The target is a bacterial plasmid stabilization protein.

Target sequence: MAEYRVFETNQFYKDLTKLAPHRENQIRAKLVKYCYPQIRQEPHFGPNIKRLKGWEPPTWRYRIGDWRFFYEIDEPNKIVSFLTMEHRREAYR

Starting minibinder: MEVTIEQAIEIIRERGSRPVLVRFIDESGKRDVFKYTARDSDAKIRSDEASLSGDSRVYVTILD

All structures and changes in binding described here were computed, not measured.

## Mutant 1: F34H

The F34H mutant was predicted to associate with the target far less readily than the starting sequence, which remained the working design. Binder Phe34, on strand 2, only grazed target Gln11, yet with histidine there the binder could not be placed reliably. So slight a contact hardly explains the loss; the large, nonpolar ring may instead have supported the binder's own structure.

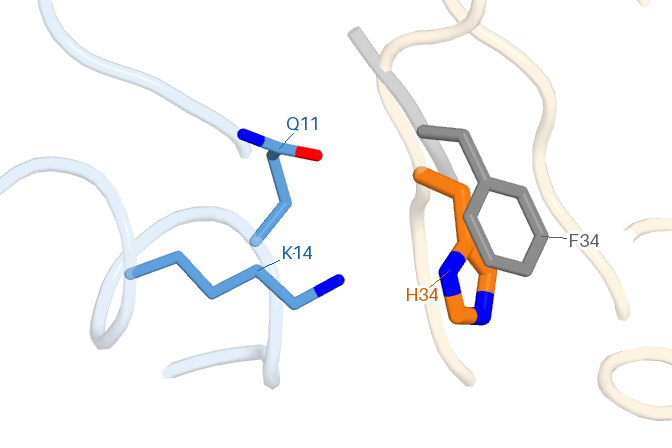
F34H near target Gln11 and Lys14, with the old side chain in gray, the new one in orange and target residues in blue. Throughout, dashed lines are the polar contacts of just the one model drawn; the discussion ignores those that don't recur across predictions.

## Mutant 2: S17D

For S17D, the predicted binding verdict was neutral. Neither serine nor aspartate made a lasting target contact from this binder loop, so the added negative charge probably had little to act on. Ser17 was kept.

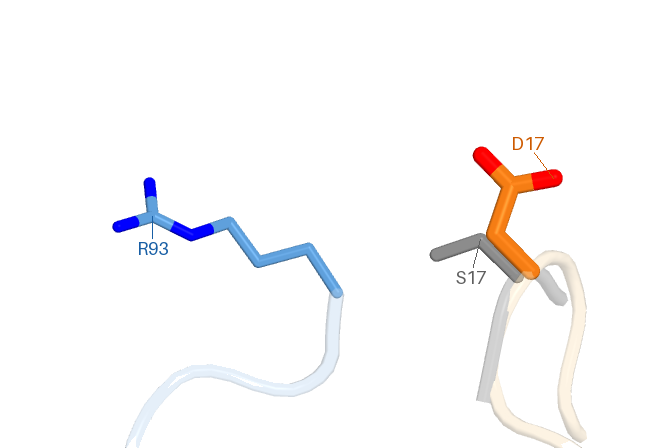
S17D, shown with target Arg93.

## Mutant 3: R23H

With R23H, predicted binding weakened. From binder strand 1, Arg23 lay against target Pro57 and Leu83, hydrogen-bonded to Thr59 and formed a salt bridge (a pairing of opposite charges) with Glu72. Histidine managed only the Pro57 contact and a hydrogen bond to Glu72. Being shorter and mostly uncharged, it probably lacked the reach and charge this site favored.

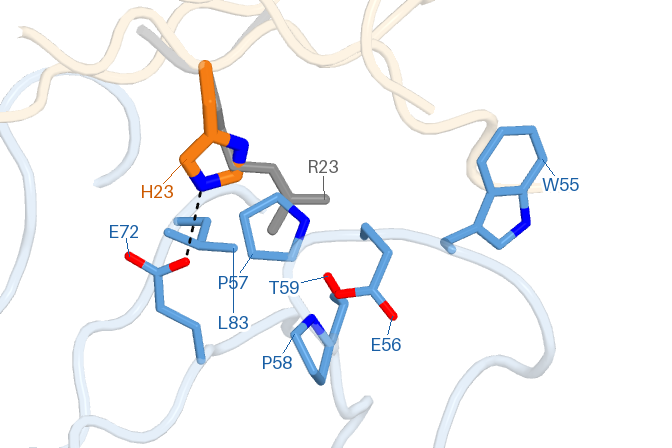
R23H among target Trp55, Glu56, Pro57, Pro58, Thr59, Glu72 and Leu83.

## Mutant 4: I62F

The I62F mutant was expected to associate more readily than the working design. In the binder's C-terminal loop, Ile62 had only brushed target Trp55, whereas phenylalanine packed against it. Binder Lys35 also gained packing with target Glu86. The broad aromatic ring plausibly offered the tryptophan more nonpolar surface, and I62F was carried forward into the working design.

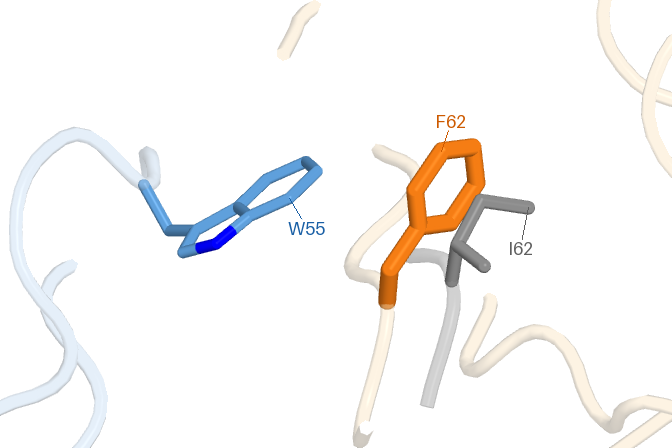
I62F beside target Trp55.

## Mutant 5: F34L

For F34L, the computed verdict on binding was unfavorable. Leucine skimmed target Gln11 just as phenylalanine had, and a close approach of like charges, binder Lys44 and target Lys14, disappeared. Neither observation explains a loss. Nonpolar character alone seemed insufficient at binder position 34, where size and shape may also have mattered.

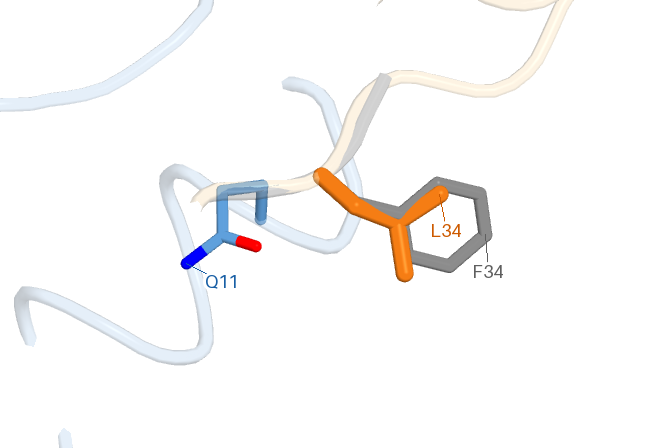
F34L beside target Gln11.

## Mutant 6: R23W

With R23W, modelled binding weakened sharply. Tryptophan rested against target Pro57, Glu72 and Leu83, but gave up arginine's hydrogen bond to Thr59 and salt bridge with Glu72. Binder Glu2 also no longer sat near the like-charged target Glu56. Apparently neither that relief nor the added packing could replace the polar interactions.

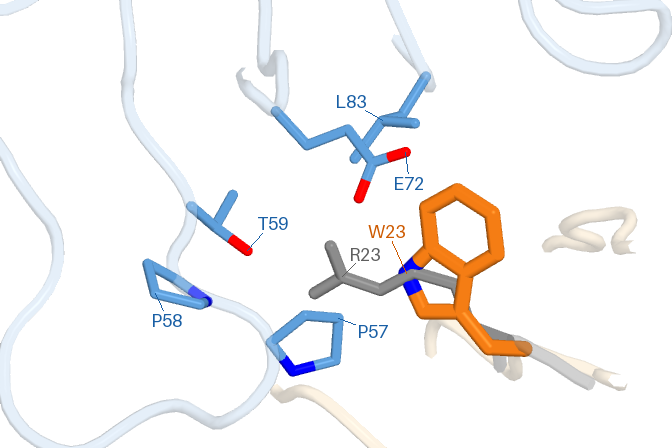
R23W with target Pro57, Pro58, Thr59, Glu72 and Leu83.

## Mutant 7: R31E

The R31E mutant was predicted to bind less readily than the working design. Arg31, on binder strand 2, had formed its own salt bridge with target Glu72. Glutamate put a negative charge beside that same carboxylate, most likely turning attraction into repulsion.

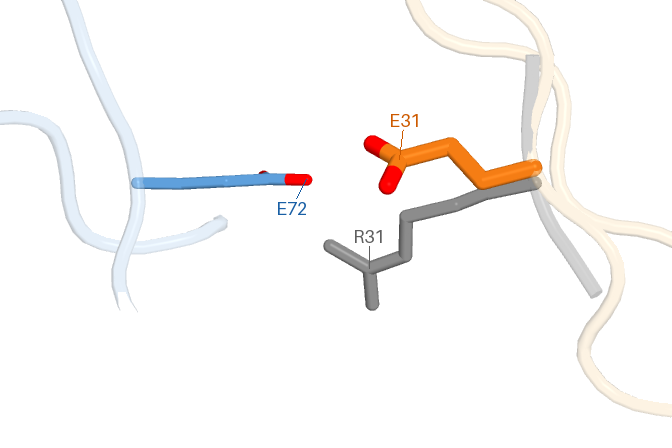
R31E beside target Glu72.

## Mutant 8: K35R

On K35R, the predicted verdict was unfavorable. Lys35, on binder strand 2, formed salt bridges with target Asp15 and Glu86 and hydrogen bonds to Thr84 and the Met85 backbone, while its own backbone bonded to target Gln11. Arginine preserved much of this but lost the Asp15 bridge and the packing against Thr84 and Glu86.

Elsewhere, binder Leu63 replaced Phe62 against target Trp55, and target Glu56 lost its backbone hydrogen bond with binder Met1 and its proximity to binder Glu2. The charge was unchanged, so lysine's compact tip probably fitted this polar site better than arginine's wide, flat one.

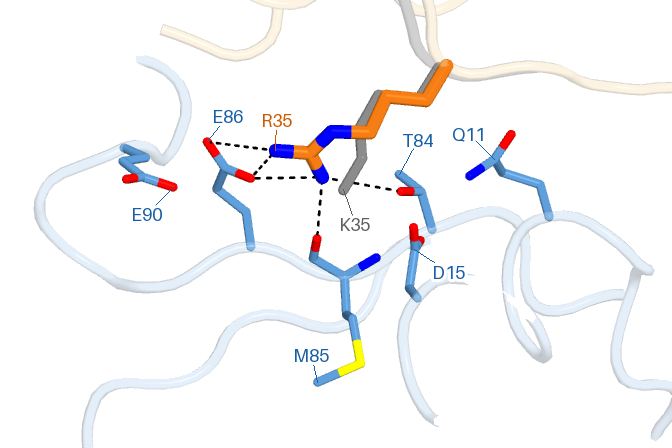
K35R among target Gln11, Asp15, Thr84, Met85, Glu86 and Glu90.

## Mutant 9: K35P

With K35P, predicted binding fell steeply. No dependable bound arrangement emerged, so there were no new contacts to inspect. Proline has neither lysine's charge nor a backbone NH, and it fits poorly in strands. It may therefore have removed the polar network and distorted binder strand 2 at once.

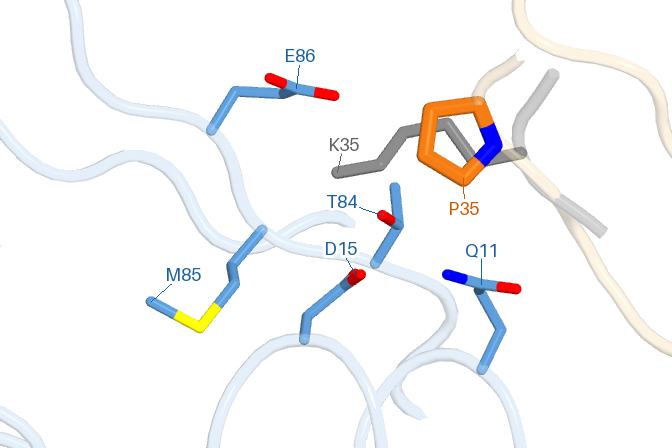
K35P with target Gln11, Asp15, Thr84, Met85 and Glu86.

## Mutant 10: L63R

The L63R mutant was computed to associate far less readily than the working design. Binder Leu63, in the C-terminal loop, had nestled against target Phe70, Thr84 and Glu86. Arginine instead formed a salt bridge with target Glu86, hydrogen-bonded to the Glu90 backbone and touched Ala91.

The binder shifted, and its Phe62 and Lys35 lost their packing against target Trp55 and Glu86, respectively. The new polar contacts seemed a poor trade for leucine's nonpolar fit.

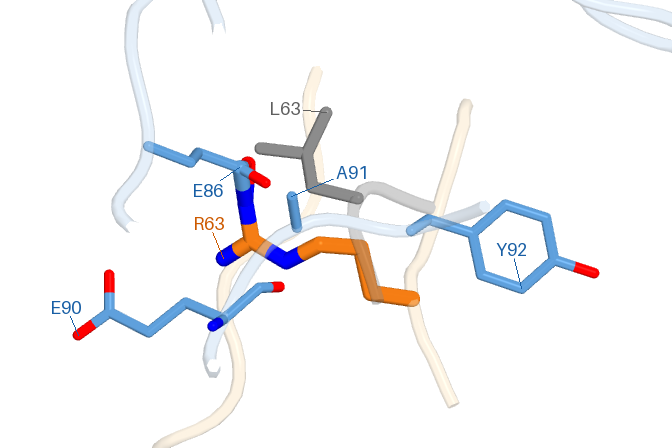
L63R with target Glu86, Glu90, Ala91 and Tyr92, the old binder superimposed on the new pose.

## Mutant 11: T61N

For T61N, the modelled binding verdict was favorable, and the mutation joined I62F in the working design. On binder strand 3, asparagine lay against target Trp55 as threonine had. Binder Met1 lost its backbone hydrogen bond with target Glu56, while binder Leu21 and Lys35 lost packing against target Leu83 and Thr84, respectively. These contacts do not account for the gain.

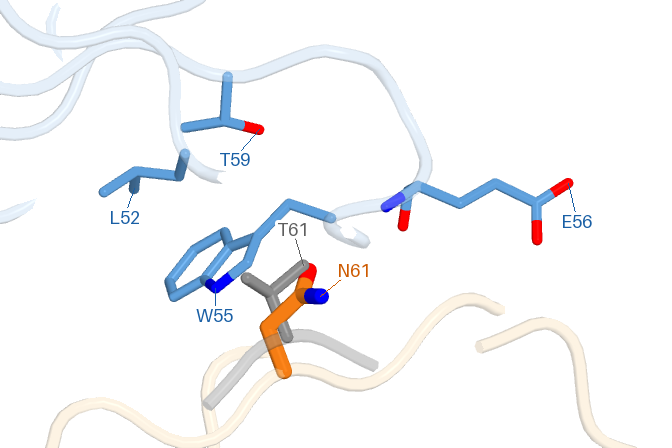
T61N among target Leu52, Trp55, Glu56 and Thr59.

## Mutant 12: R23V

With R23V, binding was predicted to weaken. Valine still touched target Pro57 but could not reproduce arginine's bonds to Thr59 and Glu72, and binder Arg31 stopped packing against Glu72. In exchange, binder Leu21 met target Leu83, binder Asn61 hydrogen-bonded to the backbone of target Glu56, and binder Glu2 no longer lay near that glutamate. These adjustments apparently fell short of replacing the arginine.

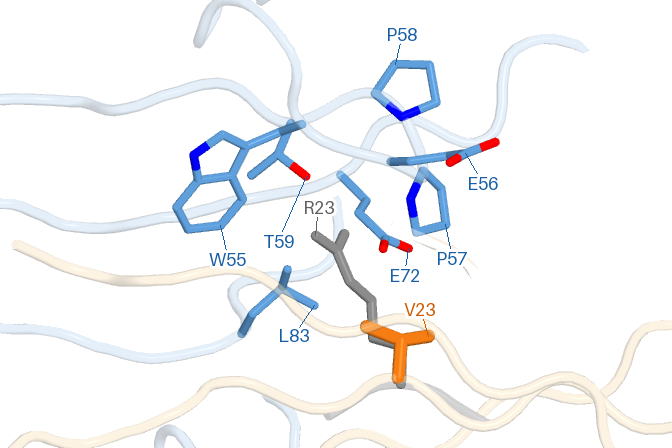
R23V among target Trp55, Glu56, Pro57, Pro58, Thr59, Glu72 and Leu83.

## Mutant 13: R31H

The R31H mutant was expected to associate less readily than the working design. Binder Arg31 had packed against target Glu72 and paired with its charge; histidine offered only a hydrogen bond. Together with R31E, this suggested that avoiding repulsion was not enough, and that a long, positive side chain was itself contributing.

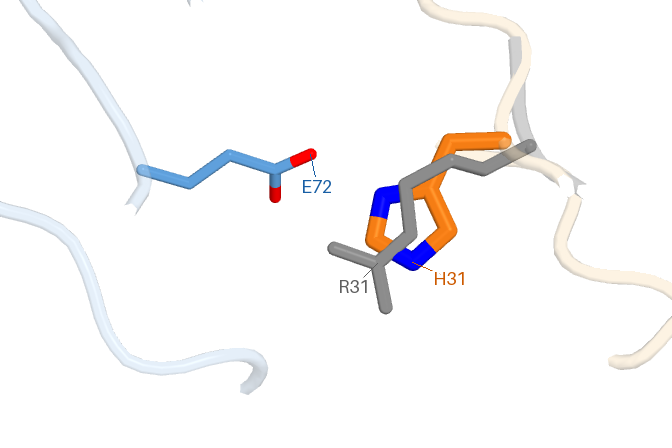
R31H beside target Glu72.

## Mutant 14: F34W

On F34W, the computed verdict was neutral, and binder Phe34 stayed. Tryptophan, like phenylalanine, made only glancing contact with target Gln11. Since histidine and leucine had both done worse, the position seemed to favor a large, hydrophobic aromatic ring, perhaps to brace the strand that presented binder Val33 and Lys35 to the target.

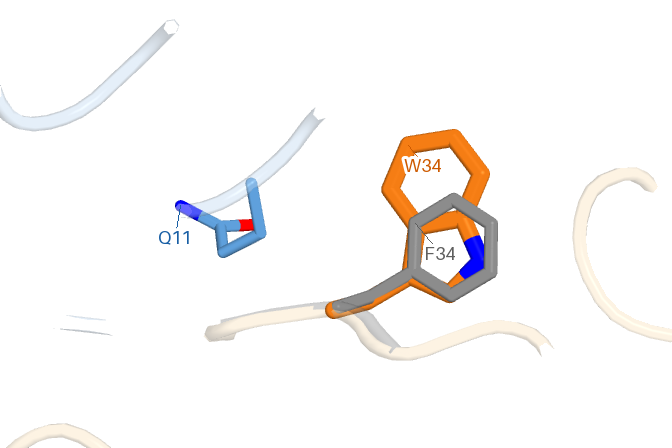
F34W beside target Gln11.

## Mutant 15: R23L

With R23L, modelled binding declined. Leucine kept the contact with target Pro57 but lost the bonds to Thr59 and Glu72. As with valine, binder Leu21 gained target Leu83, binder Asn61 bonded to the target's Glu56 backbone, and binder Arg31 lost its packing against Glu72. Extra nonpolar length did not appear to substitute for a charged tip.

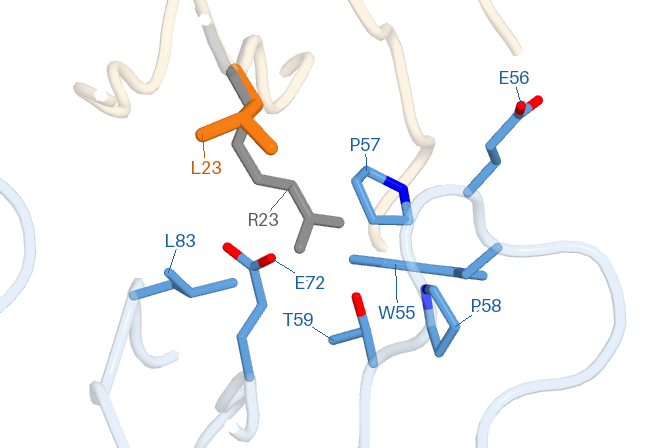
R23L among target Trp55, Glu56, Pro57, Pro58, Thr59, Glu72 and Leu83.

## Mutant 16: S53P

The S53P mutant was predicted to associate about as readily as the working design, which kept Ser53. Neither residue engaged the target consistently. This binder loop apparently had room for proline's restricted backbone but gained nothing from it.

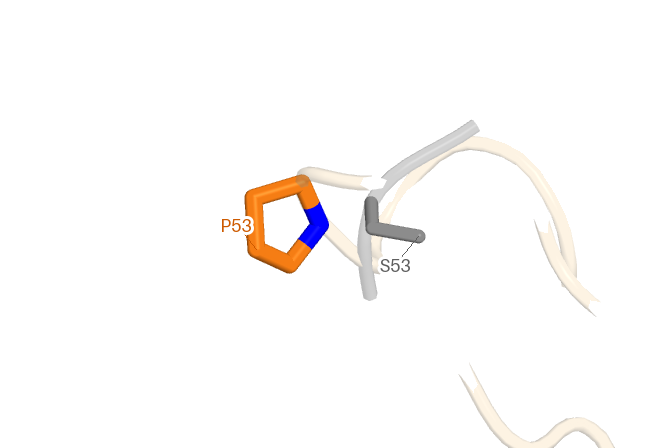
S53P, with no target residue near enough to be drawn.

## Mutant 17: Y59P

For Y59P, the predicted verdict was strongly unfavorable. Tyr59, on binder strand 3, had covered target Glu56 and Pro57, whereas proline reached only Pro57. Binder Arg31 lost its packing against target Glu72, and binder Glu2 was no longer close to target Glu56. Both the missing ring and a disturbed strand could have contributed, and this mutant could not separate them.

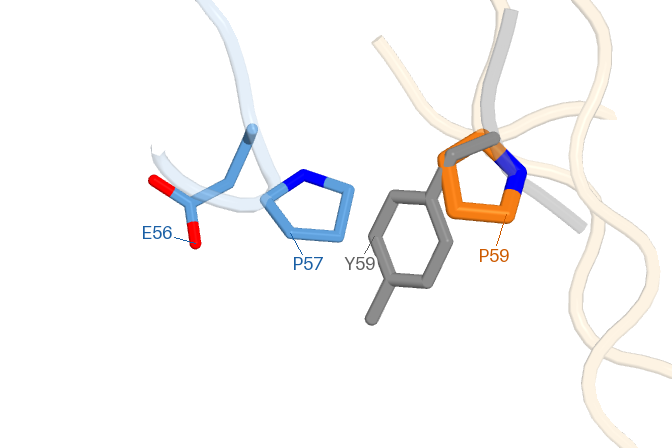
Y59P beside target Glu56 and Pro57.

## Mutant 18: R23P

With R23P, computed binding weakened greatly. Proline retained only the contact with target Pro57, and the binder settled differently. Its Arg31 now met target Asp74, its Asp32 packed against and hydrogen-bonded to target Thr9, and its Glu2 left target Glu56. Binder Val33 lost Thr9, and binder Lys35 lost its backbone hydrogen bond to target Gln11. Proline probably compounded the loss of arginine's polar bonds by distorting strand 1.

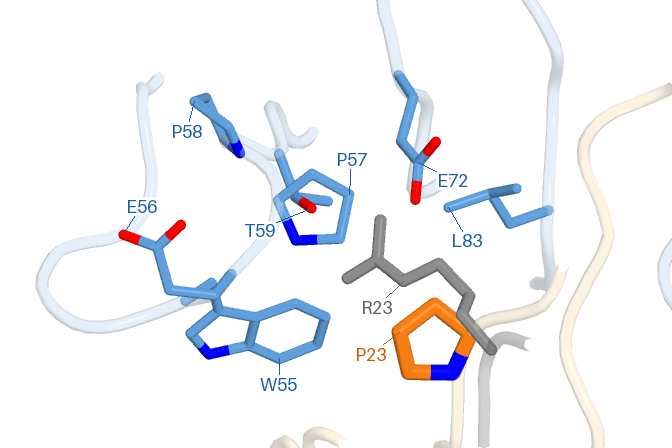
R23P among target Trp55, Glu56, Pro57, Pro58, Thr59, Glu72 and Leu83.

## The resulting design

The best design combined I62F/T61N. It was predicted to bind far better than the starting sequence, with a confidently modelled interface.

Final sequence: MEVTIEQAIEIIRERGSRPVLVRFIDESGKRDVFKYTARDSDAKIRSDEASLSGDSRVYVNFLD

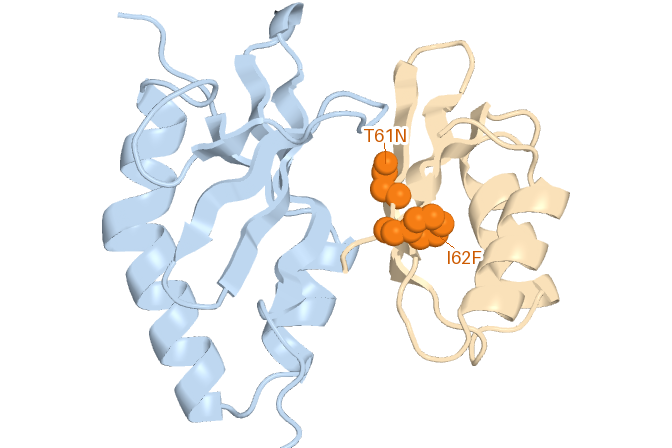
The whole final complex, with the target in pale blue, the binder in pale orange and the I62F/T61N side chains as orange spheres.

The predictions favored positive side chains of the right shape facing the target's acidic residues. Lysine at binder position 35 linked target Asp15 and Glu86, and even arginine served less well. Arginines at binder positions 23 and 31 paired with target Glu72 and outperformed every replacement tried.

Around these charges, the models favored close packing: binder Leu63 against target Trp55, Phe70, Thr84 and Glu86, and binder Tyr59 against target Glu56 and Pro57. Binder Leu21 met target Thr84, and binder Val33 met target Thr9 and Leu83, though neither position was varied. Phenylalanine was preferred at binder position 62, although its packing against Trp55 was not among the final design's contacts, and asparagine was preferred at 61 for unclear reasons. Binder position 34 did best with phenylalanine or tryptophan despite scarcely meeting the target.

The predictions argued against removing or reversing the key positive charges, replacing binder Leu63 with arginine, shrinking the side chain at binder position 34, and putting proline in the strands that faced the target.